The target was small nuclear ribonucleoprotein polypeptide A.

Target sequence: MAVQDARPNHTIYINNLNEKIKKDELKKSLYAIFSQFGQILDILVSRSLKMRGQAFVIFKEISSATNALRSMQGFPFYDKPMVNSPQKKKGIG

Starting nanobody, numbered sequentially along the chain: QLQLVESGGGLVQAGGSMRLSCAASRNIVNLGLGWHRQAPGKQRELVAKIANEKPDRADSVKGRFTISRDNTKNTVYLQMNSLKVEDTAVYYCAAFSSSEIEFYWGQGTQVTVSS

This is the structural model for those sequences.
Amino acid sequence: MAVQDARPNHTIYINNLNEKIKKDELKKSLYAIFSQFGQILDILVSRSLKMRGQAFVIFKEISSATNALRSMQGFPFYDKPMVNSPQKKKGIG
Amino acid sequence: QLQLVESGGGLVQAGGSMRLSCAASRNIVNLGLGWHRQAPGKQRELVAKIANEKPDRADSVKGRFTISRDNTKNTVYLQMNSLKVEDTAVYYCAAFSSSEIEFYWGQGTQVTVSS
């Protein structure tokens, strides 16, 4: 990392997820791997065209989210590497 | 199932070096591999990982720690140089299997850096 990567946040935004995975299966799998980094408050998944291939994982502690984000960055998940960042997305209503 | 066993920890003076090893019970070629640490009173944190192309390291250890692997021995290494007292922690080897969607942890090895 050459510059500041991202501001800390309780919520991880995950992109580049396999769009063929059903919502319930995706949530269960995300919970299974991310819960090892701390307490999860919620996981948000939408299969709308705008939000497909994306998810939000909401942790109780910022430190858990930061650690989880970096630990899972780039690892294959259902054949696609995860692209994780702190939540900055607006317009979810 | 995957077993990970860390070794190489112990007591070292500040400014010193130490190499940790992590032996895996099976082939590691297609695994995501990493080292994490947990200092007293703190949460476990990523120290270094290998995923596909390049190692990634925590800012606090950049230039001092290097992760590597020997696929023929199914072993992952963490070379730690210029050690500081704040590096004192239990160090855990970690592996991620994308085919099983499983994260595996070792039992940890204590590293204590004295001034």
């Amino acid at each position: 990392m050459a510059v500041q990567d991202a501001r800390p946040n309780h919520t991880i935004y995950i992109n580049n997820l396999n769009e063929k995975i059903k919502k319930d299966e995706l949530k269960k799998s995300l919970y299974a791997i991310f819960s090892q980094f701390g307490q999860i408050l919620d996981i948000l998944v939408s299969r709308s065209l705008k939000m497909r291939g994306q998810a939000f994982v909401i942790f109780k502690e910022i430190s858990s989210a930061t650690n989880a984000l970096r630990s899972m960055q780039g690892f294959p998940f259902y054949d696609k590497p995860m692209v994780n960042s702190p939540q900055k997305k607006k317009g979810i209503g | 199932q995957l077993q990970l066993v860390e070794s190489g920890g112990g007591l070292v003076q500040a400014g010193g070096s130490m190499r940790l090893s992590c032996a895996a019970s099976r082939n590691i070629v297609n695994l995501g591999l990493g080292w994490h640490r947990q200092a007293p009173g703190k949460q476990r944190e990523l120290v270094a990982k290998i995923a596909n192309e390049k190692p990634d390291r925590a800012d606090s250890v950049k230039g001092r720690f290097t992760i590597s692997r020997d696929n023929t021995k199914n072993t992952v290494y963490l070379q730690m140089n210029s050690l500081k007292v704040e590096d004192t922690a239990v160090y855990y080897c970690a592996a991620f299997s994308s085919s099983e969607i499983e994260f595996y942890w070792g039992q940890g090895t204590q590293v204590t850096v004295s001034s």

All structures and binding outcomes described here were computed predictions, and none was measured.

The first mutant, Ser98Gln in the nanobody's CDR3, was predicted to outperform the starting design. Serine had rested against target Pro76; glutamine kept that contact and added hydrogen bonds to the backbone of target Tyr78 and Asp79. Its longer side chain apparently carried an amide to a loop that serine could not reach. This mutant became the template, the best design so far and the basis for further mutation.

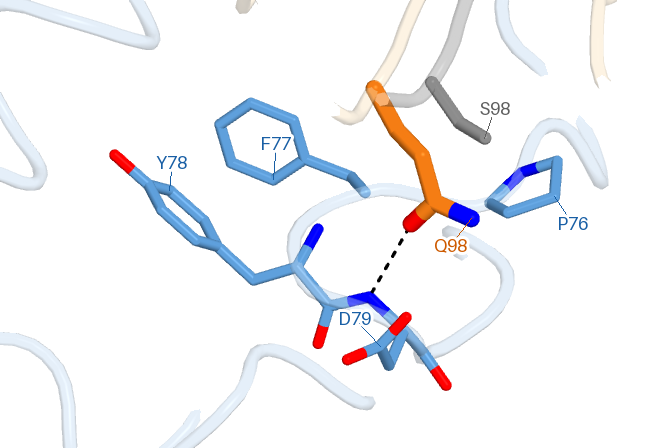
Ser98Gln beside target Pro76, Phe77, Tyr78 and Asp79, with the old side chain gray, the new one orange and target residues blue. Dashes in these pictures mark polar contacts in a single prediction; some don't hold up in repeat predictions, and the text doesn't count them.

According to the prediction, the CDR1 mutant Leu33Val bound about as well as the template. Both side chains only grazed target Phe75, so shortening the residue had little to disturb. The mutation was not kept.

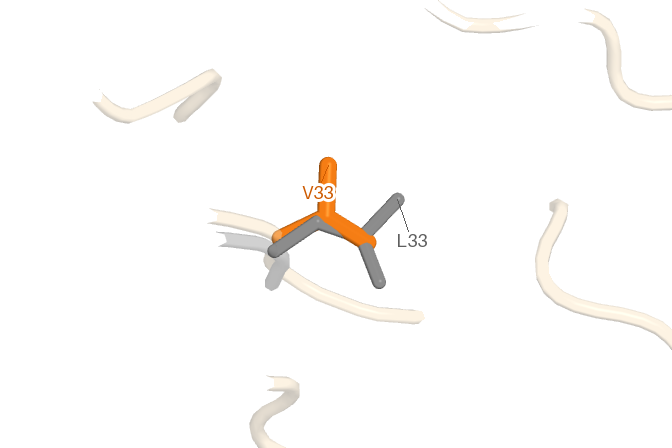
Leu33Val, with no target residue near enough to be drawn.

With Glu102Lys and Phe103Ile together in CDR3, the modelled interaction was greatly reinforced. Neither glutamate nor lysine at position 102 made a lasting contact with the target. Phe103 had lain against target Gln36, Phe37 and Met72, whereas isoleucine exchanged Met72 for Ile33. A branched aliphatic group may have fitted this helix better, although the charge reversal could also have contributed. Both mutations entered the template.

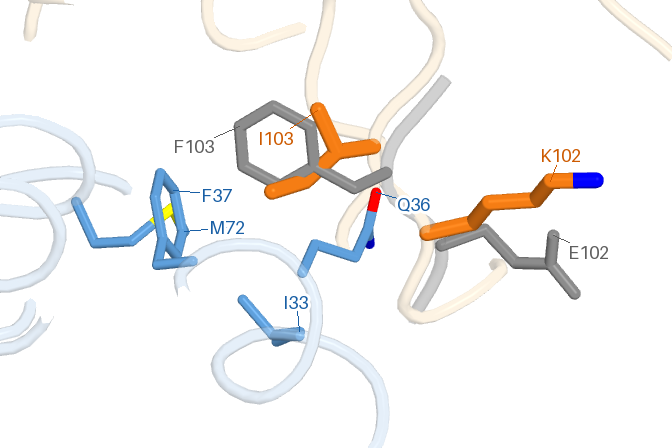
Glu102Lys and Phe103Ile with target Ile33, Gln36, Phe37 and Met72.

The computed effect of Gln98Arg was highly unfavorable for binding. Glutamine had hydrogen-bonded to the target loop at Tyr78 and Asp79, but the mutant could not be placed reliably on the target. Although arginine might have paired with the aspartate, the site seemed to prefer a shorter, neutral amide. Gln98 was retained.

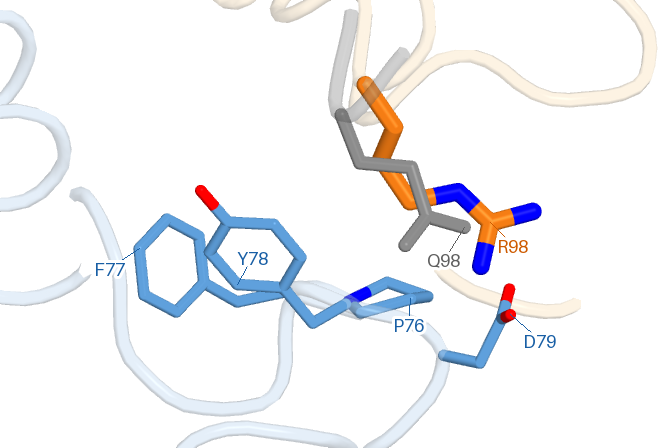
Gln98Arg laid onto the template's pose, beside target Pro76, Phe77, Tyr78 and Asp79.

The CDR1 pair Gly32Val and Leu33Val was predicted to underperform the template by a wide margin and was discarded. Both original residues only brushed target Phe75, yet no dependable complex emerged. Since Leu33Val alone had been tolerated on an earlier template, suspicion fell on the loss of glycine, which may have permitted a backbone shape or tight fit unavailable to valine.

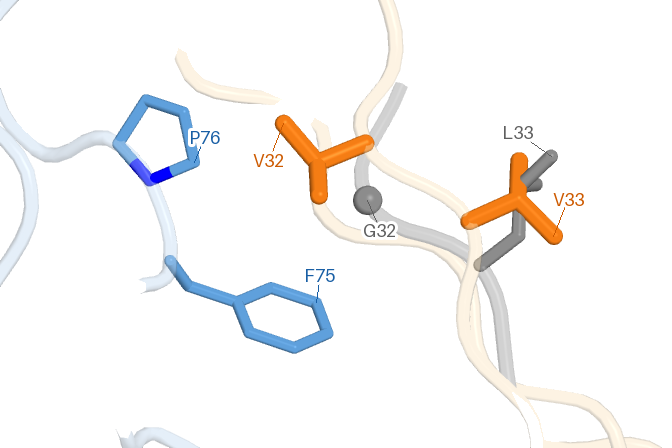
Gly32Val and Leu33Val near target Phe75 and Pro76.

In the prediction, the mutant carrying Phe96Trp and Ile101Leu bound far worse than the template, which therefore stood. These CDR3 residues had covered a largely hydrophobic patch: Phe96 met target Ile33, Met72 and Phe75, while Ile101 met target Ser29, Ile33, Phe77 and Tyr78. The mutant's placement was uncertain. As both replacements were hydrophobic, size or shape was the likelier difficulty.

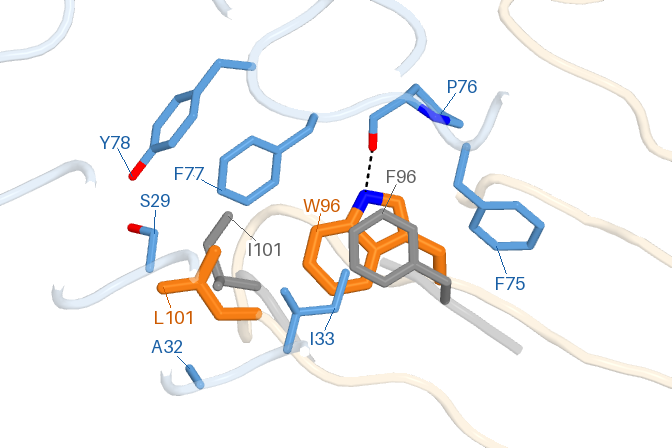
Phe96Trp and Ile101Leu with target Ser29, Ile33, Phe75, Phe77 and Tyr78.

Owing to Phe96Ile and Gln98Ile, the modelled interaction was severely undermined, and neither was kept. The pair removed both the aromatic ring beside target Met72 and Phe75 and the amide that bonded to the target backbone. With no trustworthy structure for the mutant, and two changes at once, these losses could not be separated.

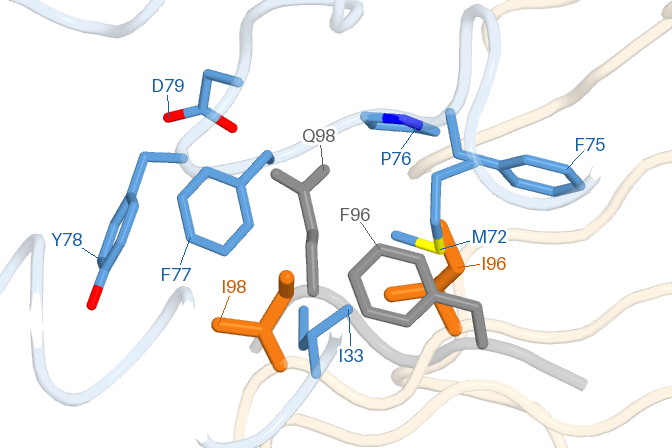
Phe96Ile and Gln98Ile with target Ile33, Met72, Phe75, Pro76, Tyr78 and Asp79.

Ala51Tyr and Ala58Gln, both in CDR2, had a favorable effect on predicted binding. Ala51 had touched target Gly74 and Phe75, whereas tyrosine lay against Phe75 and Pro76 on the same strand. Position 58 remained at the fringe of target Arg70. Aromatic rings pack well against phenylalanine and proline, which offered a plausible explanation, although the tyrosine was not tested alone. Both mutations were carried forward.

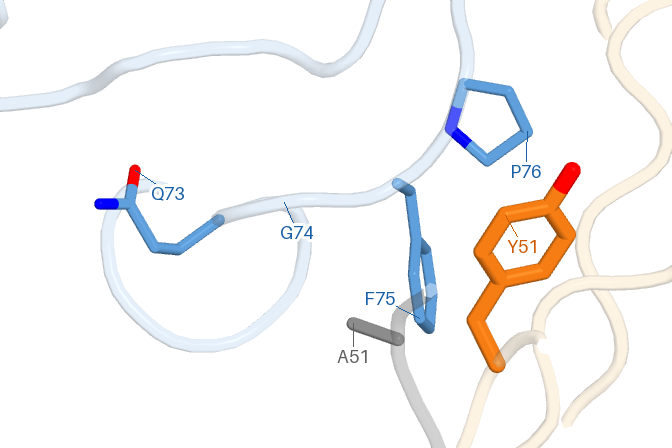
Ala51Tyr beside target Gln73, Gly74, Phe75 and Pro76.

Gly32Val combined with Tyr51Trp was predicted to fall far short of the new template and was set aside. Tyr51 had covered target Phe75 and Pro76, with the binder's Gly32 just reaching the former, but the mutant found no well-defined position. Two enlarged residues may have crowded this strand, and Gly32Val had already appeared in another poorly ranked pair.

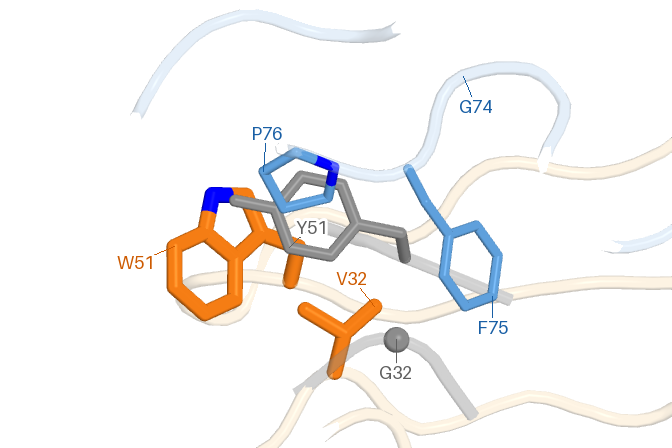
Gly32Val and Tyr51Trp with target Gly74, Phe75 and Pro76.

The single mutant Ile101Leu was expected to bind worse than the template and was not adopted. Leucine still met target Ser29, Ile33 and Phe77 but lost Tyr78, and the binder's Ile103 lost its contact with target Ile33. Moving the side chain's branch point thus appeared to loosen the packing of two CDR3 residues.

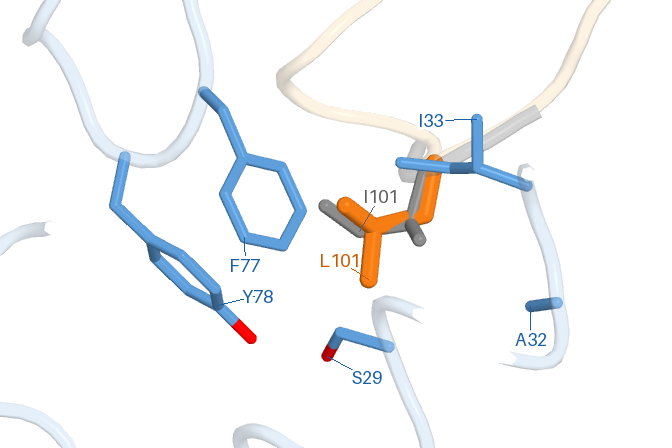
Ile101Leu among target Ser29, Ala32, Ile33, Phe77 and Tyr78.

As a result of Ile101Ala, the computed interaction was weakened. Alanine stayed against the target helix at Ser29 and Ile33 but reached neither Phe77 nor Tyr78. A methyl group was presumably too short to bridge the helix and these aromatic residues, and isoleucine was retained.

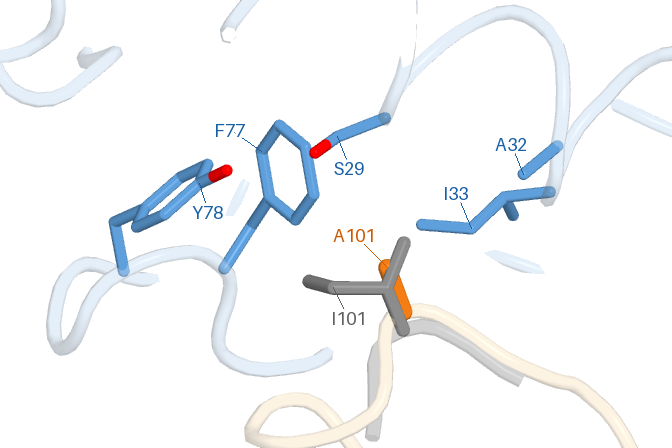
Ile101Ala among target Ser29, Ala32, Ile33, Phe77 and Tyr78.

The predicted effect of Tyr51Arg with Gln98Ile was strongly unfavorable, leaving the template unchanged. Both original residues had leaned on target Pro76, and no reliable arrangement was obtained for their replacements. A charge beside the target's nonpolar strand, the loss of glutamine's hydrogen bonds, or both could have been responsible.

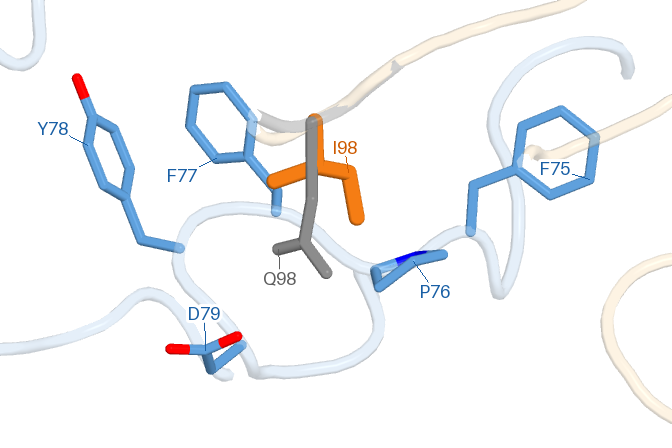
Gln98Ile laid onto the template's pose, beside target Phe75, Pro76, Phe77, Tyr78 and Asp79.

Ile101Met was predicted roughly to match the template and did not replace it. Methionine gave up target Ile33 but held Ser29, Phe77 and Tyr78, while the binder's Gln98 gained a hydrogen bond to target Asp79. A flexible nonpolar chain that reached both aromatic residues seemed an adequate substitute.

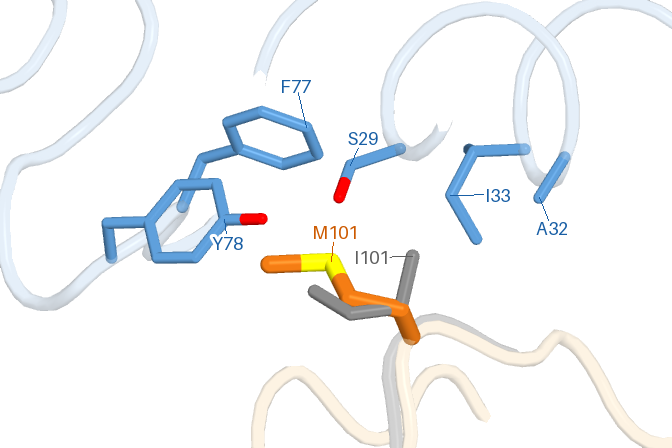
Ile101Met among target Ser29, Ala32, Ile33, Phe77 and Tyr78.

According to the prediction, the mutant with Tyr51Glu and Phe96Met bound much more weakly than the template, and it was dropped. It lacked two aromatic rings that had contacted target Phe75, and its binding geometry was unresolved. Lost ring packing or a carboxylate against a hydrophobic surface may have explained the decline.

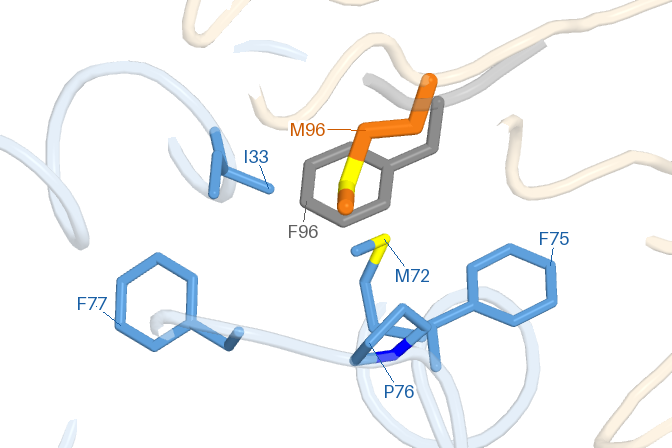
Phe96Met laid onto the template's pose, with target Ile33, Met72, Phe75, Pro76 and Phe77.

With Lys49Glu and Ile101Asn, the modelled interaction was badly undermined, so neither was retained. In the template, Lys49 of CDR2 hydrogen-bonded to the backbone of target Arg70 and lay along Ser71, Gln73 and Phe75. Glutamate could not donate such a bond, and asparagine would bring a polar group to the patch that Ile101 had covered. Either might have mattered, but the mutant gave no credible complex to inspect.

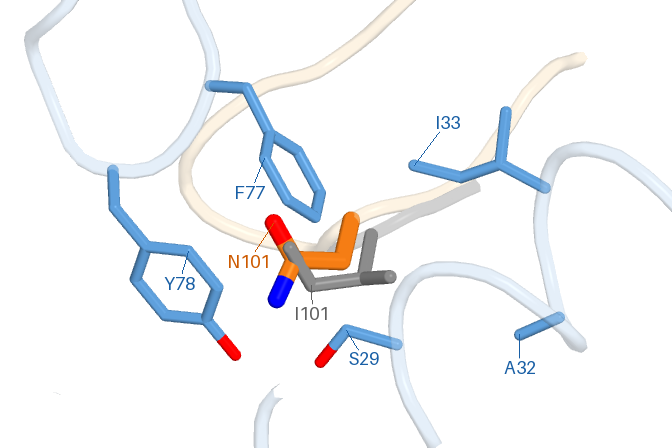
Ile101Asn laid onto the template's pose, among target Ser29, Ala32, Ile33, Phe77 and Tyr78.

Ile101Lys was highly unfavorable for predicted binding and was rejected. Lysine touched target Ser29, Ile33, Phe77 and Tyr78 just as isoleucine had, so the contacts alone did not explain the result. Given the tolerance for methionine, the likely cost was burying a charge among nonpolar side chains.

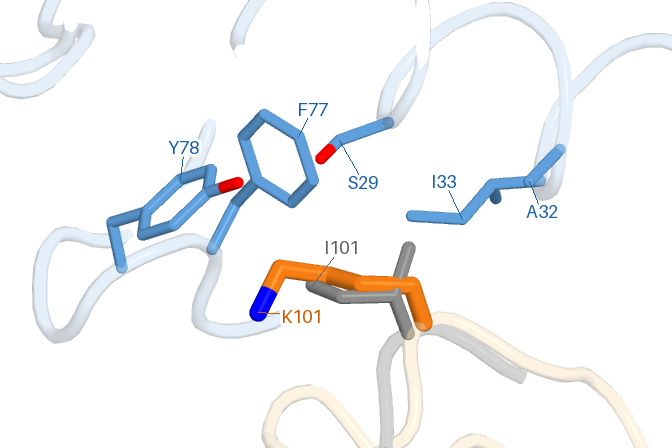
Ile101Lys among target Ser29, Ala32, Ile33, Phe77 and Tyr78.

The best design overall carried Ala51Tyr, Ala58Gln, Ser98Gln, Glu102Lys and Phe103Ile. It was predicted to bind far better than the starting nanobody, through a confidently modelled interface.

Final sequence: QLQLVESGGGLVQAGGSMRLSCAASRNIVNLGLGWHRQAPGKQRELVAKIYNEKPDRQDSVKGRFTISRDNTKNTVYLQMNSLKVEDTAVYYCAAFSQSEIKIYWGQGTQVTVSS

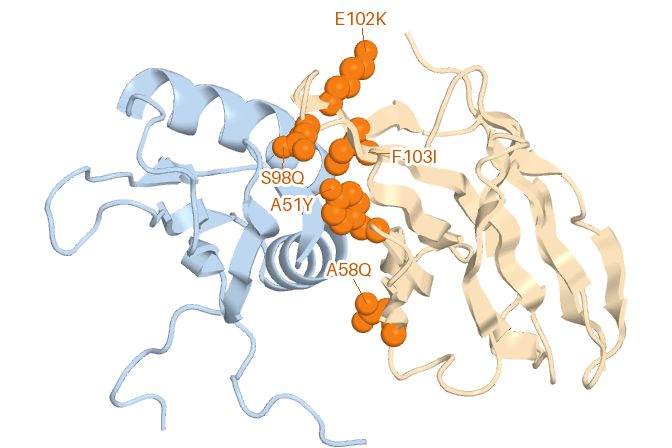
The final complex, with the target pale blue, the binder pale orange and side chains that differ from the start as orange spheres.

Taken together, the predictions favored a binder that covered the target's hydrophobic surface around Ile33, Phe37, Met72 and Phe75 to Tyr78 with closely fitting side chains. On the binder this meant phenylalanine at 96, tyrosine at 51 and isoleucine at 103, each supported only by paired mutations. Single mutants pointed to glutamine at 98, bonding to the target backbone, and to isoleucine or methionine at 101, nonpolar and able to reach target Tyr78. Around this core, binder Lys49 hydrogen-bonded to the backbone of target Arg70, and the framework added bonds from Gln43 to target Ser63 and Ser64, from the backbone of Arg44 and Leu46 to target Asn67, and from Trp105 to target Gln36.

The predictions disfavored arginine at binder position 98 and lysine at 101, as well as leucine or alanine at 101 to a lesser degree. Every pair that replaced the binder's Gly32, Lys49, Tyr51, Phe96 or Gln98 also fared far worse, which argued for preserving those residues, although their individual contributions remained unresolved.